The target is the molybdopterin synthase sulfur carrier subunit from Pyrenophora tritici-repentis: MAPGKAPAGHFSILYFAAASTFTGKTSEHLPAPVRARHVFTMLEERYPGIGDKVLSSCAVTVNLEYVDIGEEDAEQQIEEGDEVAIIPPVSSG

The starting design was a 93-residue minibinder: HMLLNRLLNKLLNKAESGEISVHTAMIKFLAAVKNDPKLKAEWRRRVGSLSRAGKIRAARKMLKELRKKVERVSGETVNEDIFEYIIRKLAAL

Backbone model:
């Protein structure tokens, strides 16, 4: 579910599968700006254990573009109004 | 609707080879339609006068076809909530 328009100074984050289960949410608004590499730190502070149990197997998009949290794309700044999605791993049959 | 078919075939080849996951293939399809003016125009020509519900139905029909092909070539299964998210985003273009 896409959230409504984020409040001023916030970006939207969308959770799927295990991320949604762990947070208890399908989406929320979080403070912007923030560097993409720090999103996982912000999530760990809010949801202790999410890093190891969920995020280690997930990919991240910012406005539908994949971001590699460990490298240069992770230095990208997430701005007010941006949409971040936590993309779950595929499942096999 | 030649441009959309070329994009689909390119992404199917990458998913079949294992270069990208089924989720990545679906998200990259959406991102390409969003970001390429020719692809976006082709999509808008197809759905431009439809109601919101009509655009959702058209997006679902196209993305079901893509999903079926990508899952067949990759052996992976698309998460349902990701699929619905992509439908809504495509319909909103």
């Amino acid at each position: 579910m896409a959230p409504g328009k984020a409040p001023a100074g916030h970006f939207s984050i969308l959770y799927f599968a295990a991320a949604s289960t762990f947070t208890g949410k399908t989406s929320e608004h979080l403070p912007a700006p923030v560097r993409a590499r720090h999103v996982f730190t912000m999530l760990e502070e809010r949801y202790p254990g999410i890093g190891d149990k969920v995020l280690s197997s997930c990919a991240v998009t910012v406005n539908l573009e994949y971001v590699d949290i460990g490298e240069e794309d992770a230095e990208q700044q997430i701005e007010e109004g941006d949409e971040v999605a936590i993309i779950p791993p595929v499942s096999s049959g | 609707h030649m441009l959309l078919n070329r994009l689909l075939n390119k992404l199917l080849n990458k998913a079949e080879s294992g270069e990208i996951s089924v989720h990545t293939a679906m998200i990259k399809f959406l991102a390409a339609v969003k970001n390429d003016p020719k692809l976006k125009a082709e999509w808008r020509r197809r759905v431009g006068s439809l109601s919101r519900a009509g655009k959702i139905r058209a997006a679902r029909k196209m993305l079901k076809e893509l999903r079926k092909k990508v899952e067949r070539v990759s052996g992976e299964t698309v998460n349902e909530d990701i699929f619905e998210y992509i439908i809504r985003k495509l319909a909103a273009l």

The site combined the target's strand residues Leu14, Glu83 and Ile87 with loops carrying Phe16, Leu64, Glu65 and Tyr66, and a tail running from Pro88 to Gly93. The binder covered it with its second and fifth helices, while the loop before the fifth helix followed the tail. All structures and shifts in binding described here were computed, not measured.

## Round 1: Positions 77 and 88

With Thr77Ser and Arg88Tyr present, the binder's hold on the target was predicted to stay about the same. Serine kept threonine's hydrogen bond to target Ser91, which ran between backbones and needed no particular side chain. Tyr88 gave up arginine's contact with target Met1. The starting design remained the incumbent, the best so far.

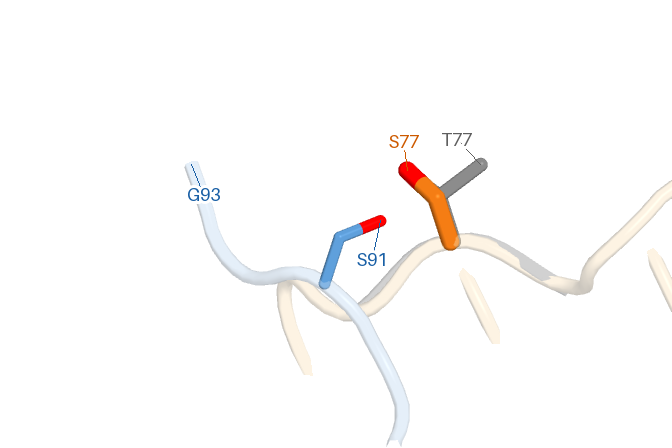
Thr77Ser near target Ser91 and Gly93, with the old side chain gray, the new one orange and target residues blue. These views use one predicted model apiece and draw its polar contacts as dashes; the discussion ignores those that don't recur across predictions.

## Round 2: Positions 53, 76 and 79

Once Ala53Glu, Glu76Phe and Asn79Asp were made, binding was expected to stay level with the incumbent. Phe76 extended from target Val90 to Ser91 and Ser92, but Asp79 left target Pro88, and the binder's backbone bond to Ser91 disappeared. Gains and losses along the tail may have cancelled. Position 53 made no lasting contact either way.

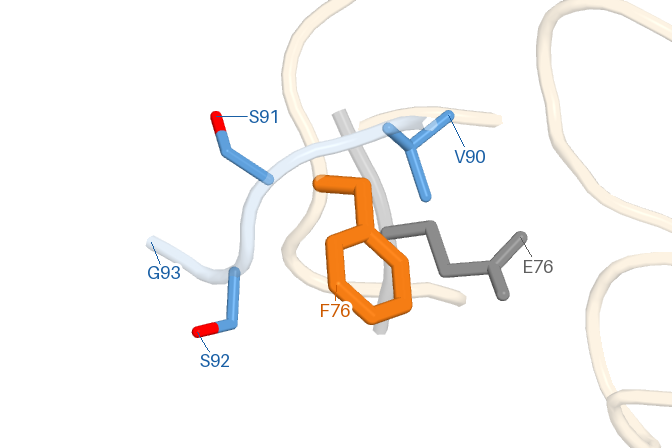
Glu76Phe beside target Val90, Ser91 and Ser92.

## Round 3: Positions 31 and 35

What Ala31Trp and Asn35Lys produced was essentially unaltered predicted binding. Tryptophan lay against target Leu64 and Glu65, which alanine had only grazed. Lysine lost asparagine's hydrogen bond to that glutamate and, despite its complementary charge, formed no stable salt bridge.

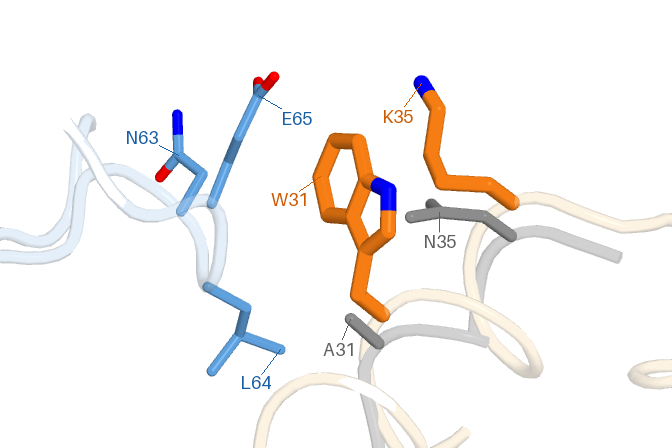
Ala31Trp and Asn35Lys near target Asn63, Leu64 and Glu65.

## Round 4: Positions 23 and 77

Given His23Ile and Thr77Tyr, the binder was predicted to bind less strongly. His23 had touched target Ile87, Pro88 and Val90 and hydrogen-bonded to the Pro88 backbone. Isoleucine, whose side chain cannot hydrogen-bond, kept only Val90. Tyr77 also lost the backbone bond to target Ser91, so either change could have loosened the grip on the tail.

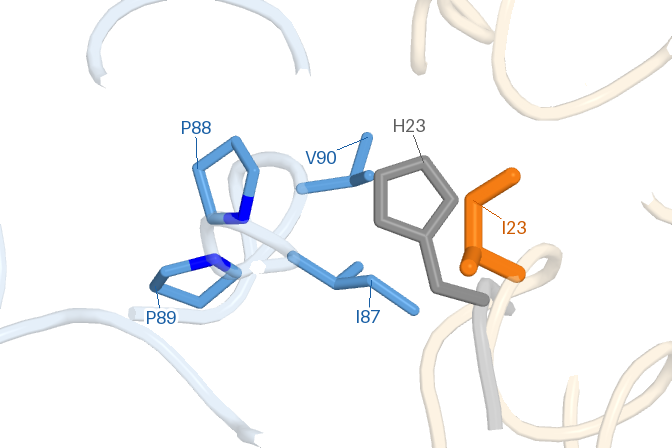
His23Ile with target Ile87, Pro88 and Val90.

## Round 5: Positions 76 and 81

After Glu76Met and Asp81Ile, the binder was expected to bind far more loosely. Glu76 had rested on target Val90, and Asp81 on target Phe16. Both acids became hydrophobic residues, but the variant could not be placed reliably on the target, so there were no new contacts to explain the drop.

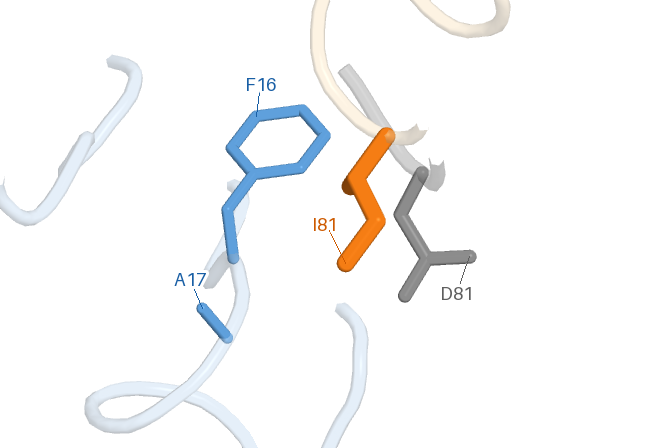
Asp81Ile with target Phe16 and Ala17.

## Round 6: Positions 24, 77 and 85

With Thr24Glu, Thr77His and Tyr85Trp in place, the predicted hold tightened. Trp85 retained tyrosine's contacts with target Leu14, Phe16 and Leu64 and added target Ala85, though the hydrogen bond to target Glu83 went. Its larger ring plausibly covered this hydrophobic patch more fully.

His77 kept the backbone bond to target Ser91 and reached Ser92 and Gly93, hydrogen-bonding to the latter's backbone. Glu24 stayed against target Tyr66 without threonine's hydrogen bond. The credit could not be divided, and all three changes entered the new incumbent.

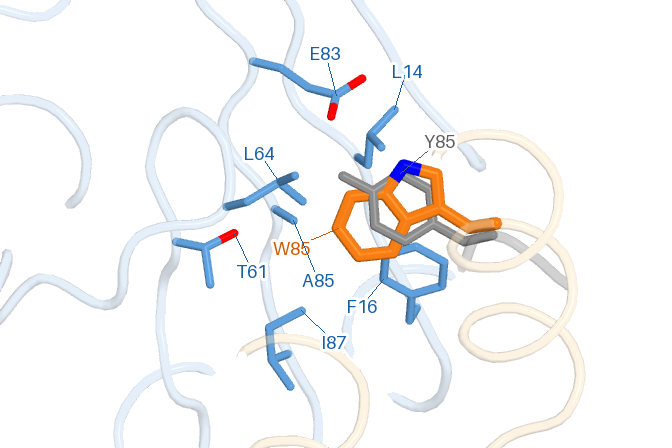
Tyr85Trp among target Leu14, Phe16, Leu64, Glu83 and Ala85.

## Round 7: Positions 86 and 88

Once Ile86Leu and Arg88Glu were added, binding was expected to increase slightly. Neither old side chain had a stable contact in the incumbent, and the new ones only brushed target Leu64 and Met1, respectively. The benefit may have been indirect: binder Trp85 gained a hydrogen bond to target Glu83 and binder Ile27 reached target Thr61, although His77 lost its bond to target Gly93. Both changes were carried forward.

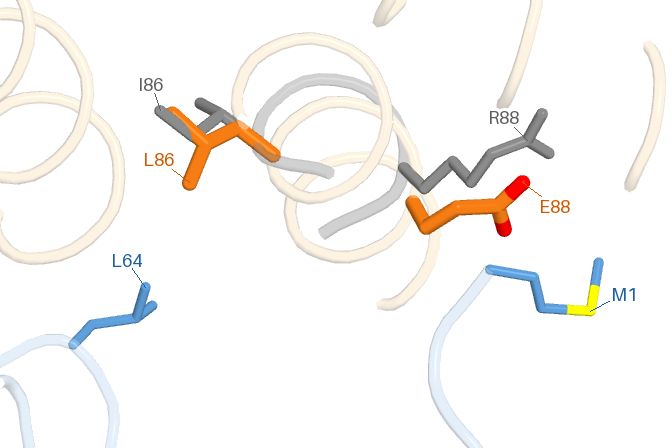
Arg88Glu and Ile86Leu with target Met1 and Leu64.

## Round 8: Positions 24 and 75

Glu24Asn and Gly75Ser produced slightly weaker predicted binding. Asn24 added a hydrogen bond to target Tyr66, and Ser75 preserved glycine's backbone bond to target Gly93. However, binder His23 and Ile27 lost touch with target Ile87 and Thr61, respectively. The extra hydrogen bond brought no net benefit, and the incumbent stood.

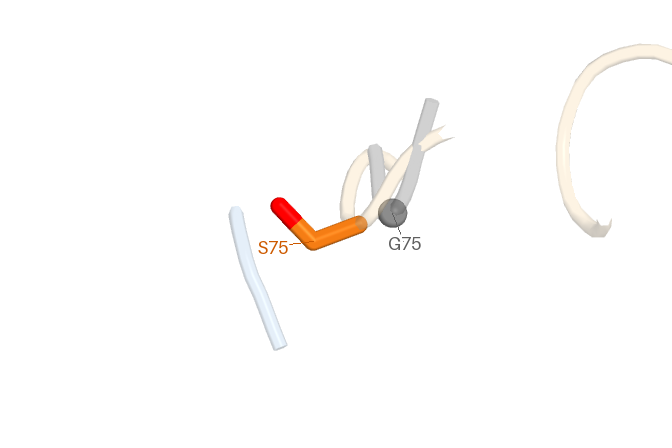
Gly75Ser, with no target residue near enough to be drawn.

## Round 9: Positions 24 and 85

When changed by Glu24Phe and Trp85Phe, the binder was predicted to bind less strongly. Phe24 lay against target Tyr66, as glutamate had. Phe85 kept most of tryptophan's neighbors, but fell short of target Ala85 and had no ring NH to donate to target Glu83. That made position 85 the likelier cause, though it was not changed alone.

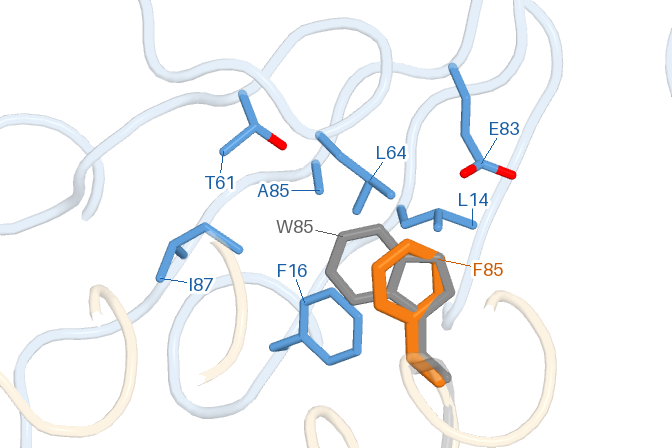
Trp85Phe with target Leu14, Phe16, Glu83 and Ala85.

## Round 10: Positions 77 and 85

After His77Leu and Trp85Phe, the modelled binding was looser. Leu77 only skimmed target Val90 and lacked the backbone bond to Ser91. Phe85 again lost target Ala85 and the hydrogen bond to Glu83. Seeing the same losses beside a different partner change strengthened the case for tryptophan.

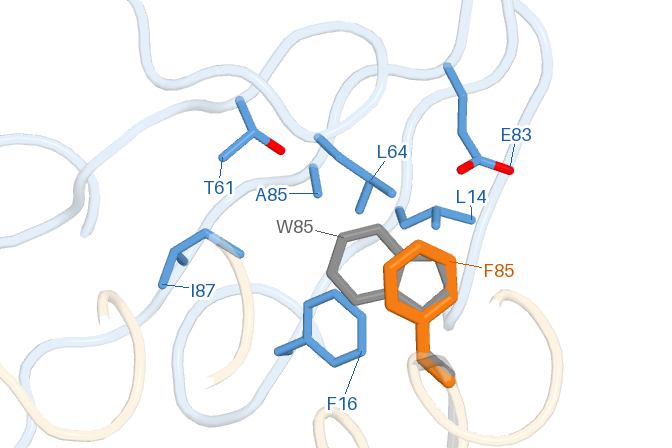
Trp85Phe amid target Leu14, Phe16, Leu64 and Glu83.

## Round 11: Positions 22, 76 and 88

With Val22Leu, Glu76Met and Glu88His present, the predicted hold was about the same. Leu22 and Met76 both stayed on target Val90, and methionine added Ser92, while His88 lost a faint contact with target Met1. Binder His77's backbone bond also lapsed. Since Glu76Met was tolerated here, suspicion for round 5 shifted toward Asp81Ile or the pairing, although the surrounding design had changed.

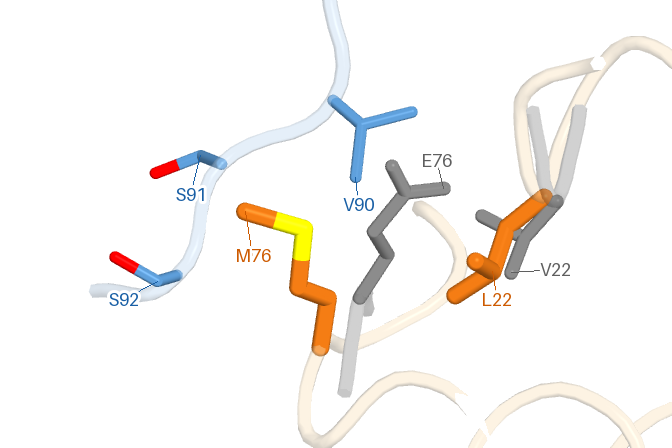
Glu76Met and Val22Leu by target Val90, Ser91 and Ser92.

## Round 12: Positions 27 and 76

Once Ile27Met and Glu76Asn were introduced, binding was expected to fall below the incumbent's. The contacts did not explain why: Met27 touched the same target residues as isoleucine (Thr61, Leu64, Tyr66 and Ile87), and Asn76 kept target Val90 while adding Ser91. Perhaps the stiffer, branched isoleucine fitted its largely hydrophobic surroundings better than flexible methionine.

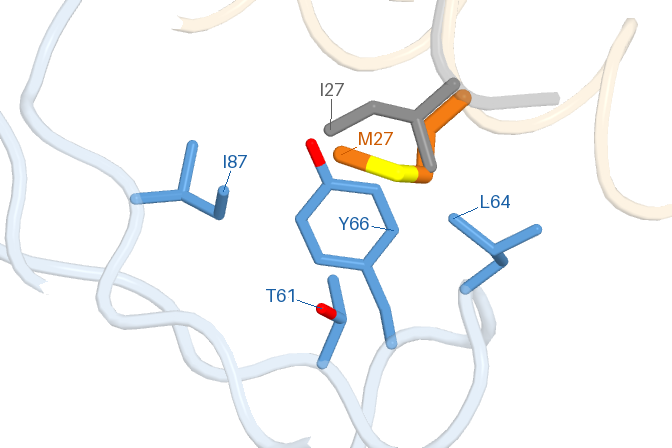
Ile27Met among target Thr61, Leu64, Tyr66 and Ile87.

## Round 13: Positions 76 and 77

What Glu76Asn and His77Ser produced was little difference in predicted binding. Ser77 lost the backbone bond to target Ser91, while Asn76 stayed on Val90 and hydrogen-bonded to both the backbone and side chain of target Ser92, possibly compensating. Asparagine's acceptability here also pointed toward Ile27Met as the trouble in round 12.

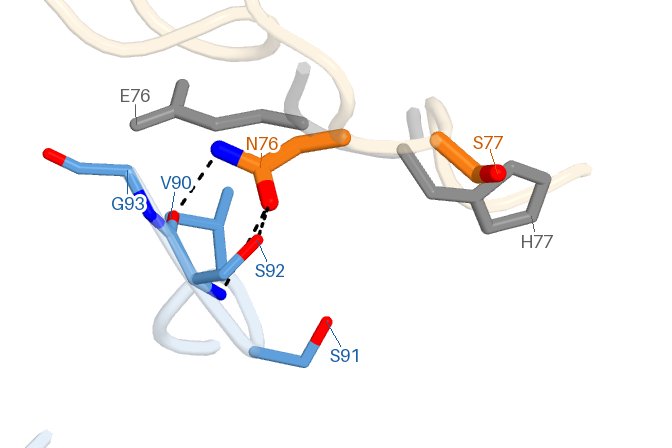
Glu76Asn and His77Ser along target Val90 through Gly93.

## Round 14: Positions 76 and 77 again

Given Glu76His and His77Lys, the binder was predicted to bind about as strongly as the incumbent. Lys77 only grazed the target's tail and lost the bond to Ser91, but His76 kept the Val90 contact and made its own hydrogen bond to the Ser91 backbone. The binder's loop seemed to have several comparable ways of holding the tail.

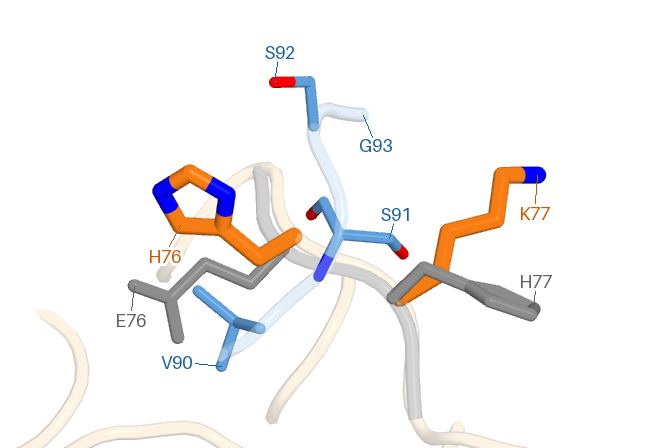
Glu76His and His77Lys beside target Val90, Ser91 and Gly93.

## Round 15: Positions 24 and 81

After Glu24Tyr and Asp81Tyr, the binder was expected to bind much as before. Tyr24 remained against target Tyr66, with a hydrogen bond from its own backbone, and Tyr81 took over aspartate's contact with target Phe16. Offering aromatic partners to these two target rings brought no evident advantage over the acids, which stayed in the incumbent.

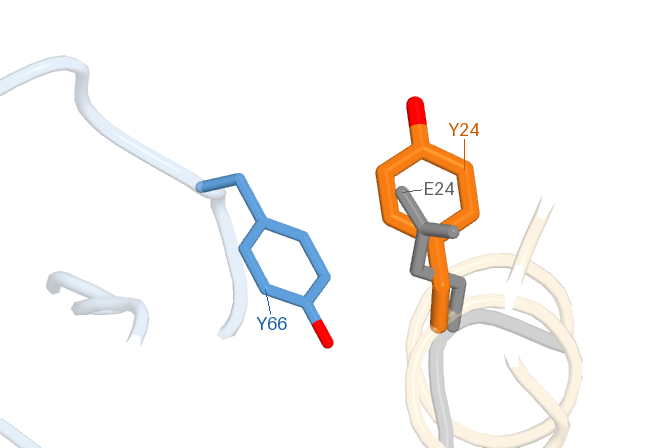
Glu24Tyr next to target Tyr66.

## Round 16: Positions 21 and 31

With Ser21Asn and Ala31Gly present, the hold on the target was predicted to tighten. Asn21 settled against target Val90, which serine had only brushed. Gly31 kept a faint contact with target Leu64 and lost one with Glu65, while binder Lys89 gained contact with Leu64. The longer side chain at 21 may have helped, or removing a methyl group at 31 may have let the helices seat differently. The pair became part of the incumbent.

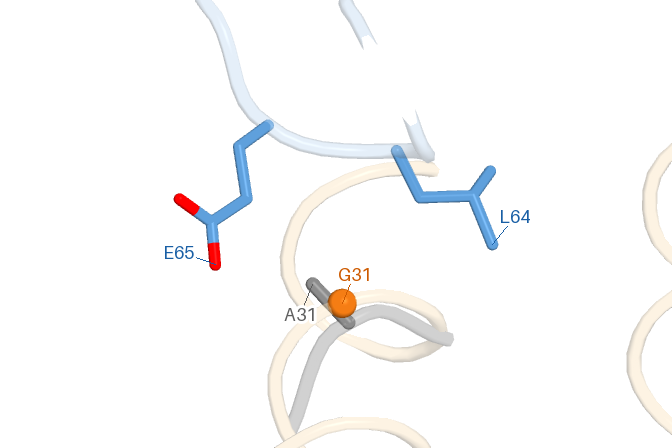
Ala31Gly near target Leu64 and Glu65.

## Round 17: Positions 76, 88 and 89

Once Glu76Val, Glu88Phe and Lys89Met were made, binding was expected to decrease slightly. Met89 still touched target Leu64 but, being uncharged, could not keep lysine's salt bridge with target Glu83. Val76 kept target Val90 and added Ser91, and position 88 had no lasting contact before or after. Binder His23 and Glu24 also lost hydrogen bonds to target Pro88 and Tyr66, so the salt bridge was only one candidate explanation.

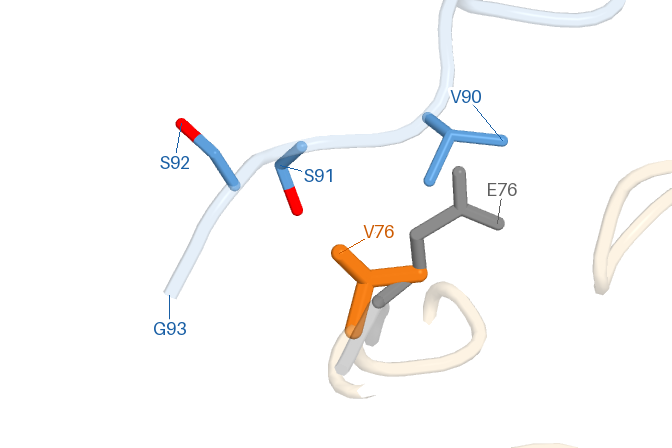
Glu76Val with target Val90, Ser91 and Ser92.

## Round 18: Positions 81 and 85

Asp81Arg and Trp85Phe produced weaker predicted binding. Arg81 stayed on target Phe16, reached Thr26 and hydrogen-bonded to the Tyr15 backbone. Phe85 once more gave up target Ala85 and the Glu83 hydrogen bond, and binder Val22 and His77 lost contacts with the tail. Arginine's added reach apparently could not make up for these losses.

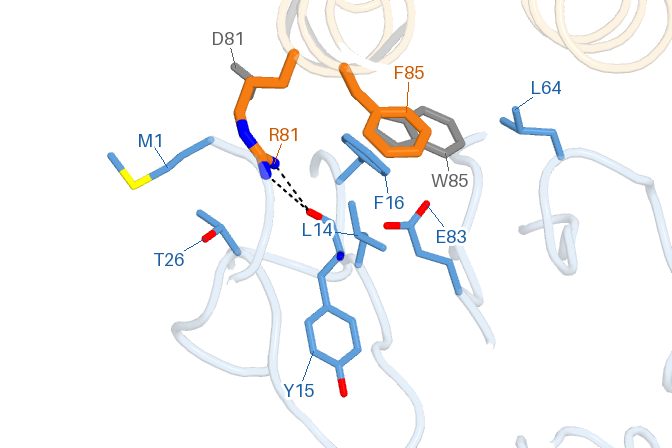
Trp85Phe and Asp81Arg with target Tyr15, Phe16, Thr26 and Glu83.

## Round 19: Positions 75 and 79

When changed by Gly75Lys and Asn79Asp, the binder was predicted to bind about as strongly as before. Lys75 preserved the bond to target Gly93, as might be expected of a link between backbones. Asp79, like asparagine, only skimmed target Phe16 and Ala17, adding a light touch on Pro88. Neither change was kept.

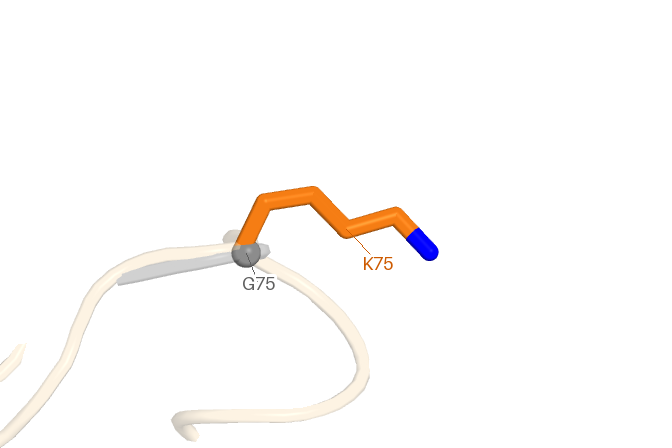
Gly75Lys, with no target residue close enough to appear.

## The best design

The incumbent from round 16 ranked best overall: HMLLNRLLNKLLNKAESGEINVHEAMIKFLGAVKNDPKLKAEWRRRVGSLSRAGKIRAARKMLKELRKKVERVSGEHVNEDIFEWLIEKLAAL

It carried Ser21Asn, Thr24Glu, Ala31Gly, Thr77His, Tyr85Trp, Ile86Leu and Arg88Glu. Its predicted binding was far better than the starting design's, and its interface was modelled with confidence.

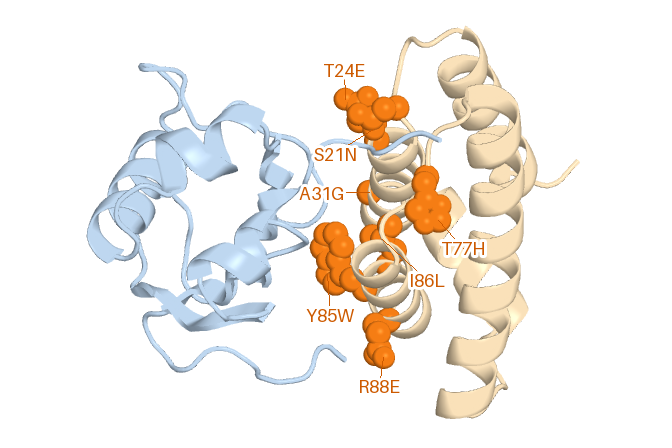
The whole final complex, with the target pale blue, the binder pale orange and side chains that differ from the start as orange spheres.

## What this target wants

The predictions favored tryptophan at binder position 85, covering target Leu14, Phe16, Leu64 and Ala85 while hydrogen-bonding to Glu83, with a lysine at 89 to pair with the same acid. On the second helix, they favored histidine at 23 for the target's Pro88 backbone and a branched, hydrophobic isoleucine at 27 among target Thr61, Leu64, Tyr66 and Ile87. Asparagine at 21, against target Val90, was favored together with glycine at 31. Because changes always came in groups, each of these preferences is an inference.

Binder positions 24 and 88 and the loop from 75 to 77 accepted varied side chains, with position 76 staying on target Val90 in every reliable model. The predictions argued against phenylalanine at 85, which lost ground in every pairing, and more tentatively against isoleucine at 23, methionine at 27 or 89, and tyrosine or leucine at 77. The combination most clearly disfavored was methionine at 76 with isoleucine at 81.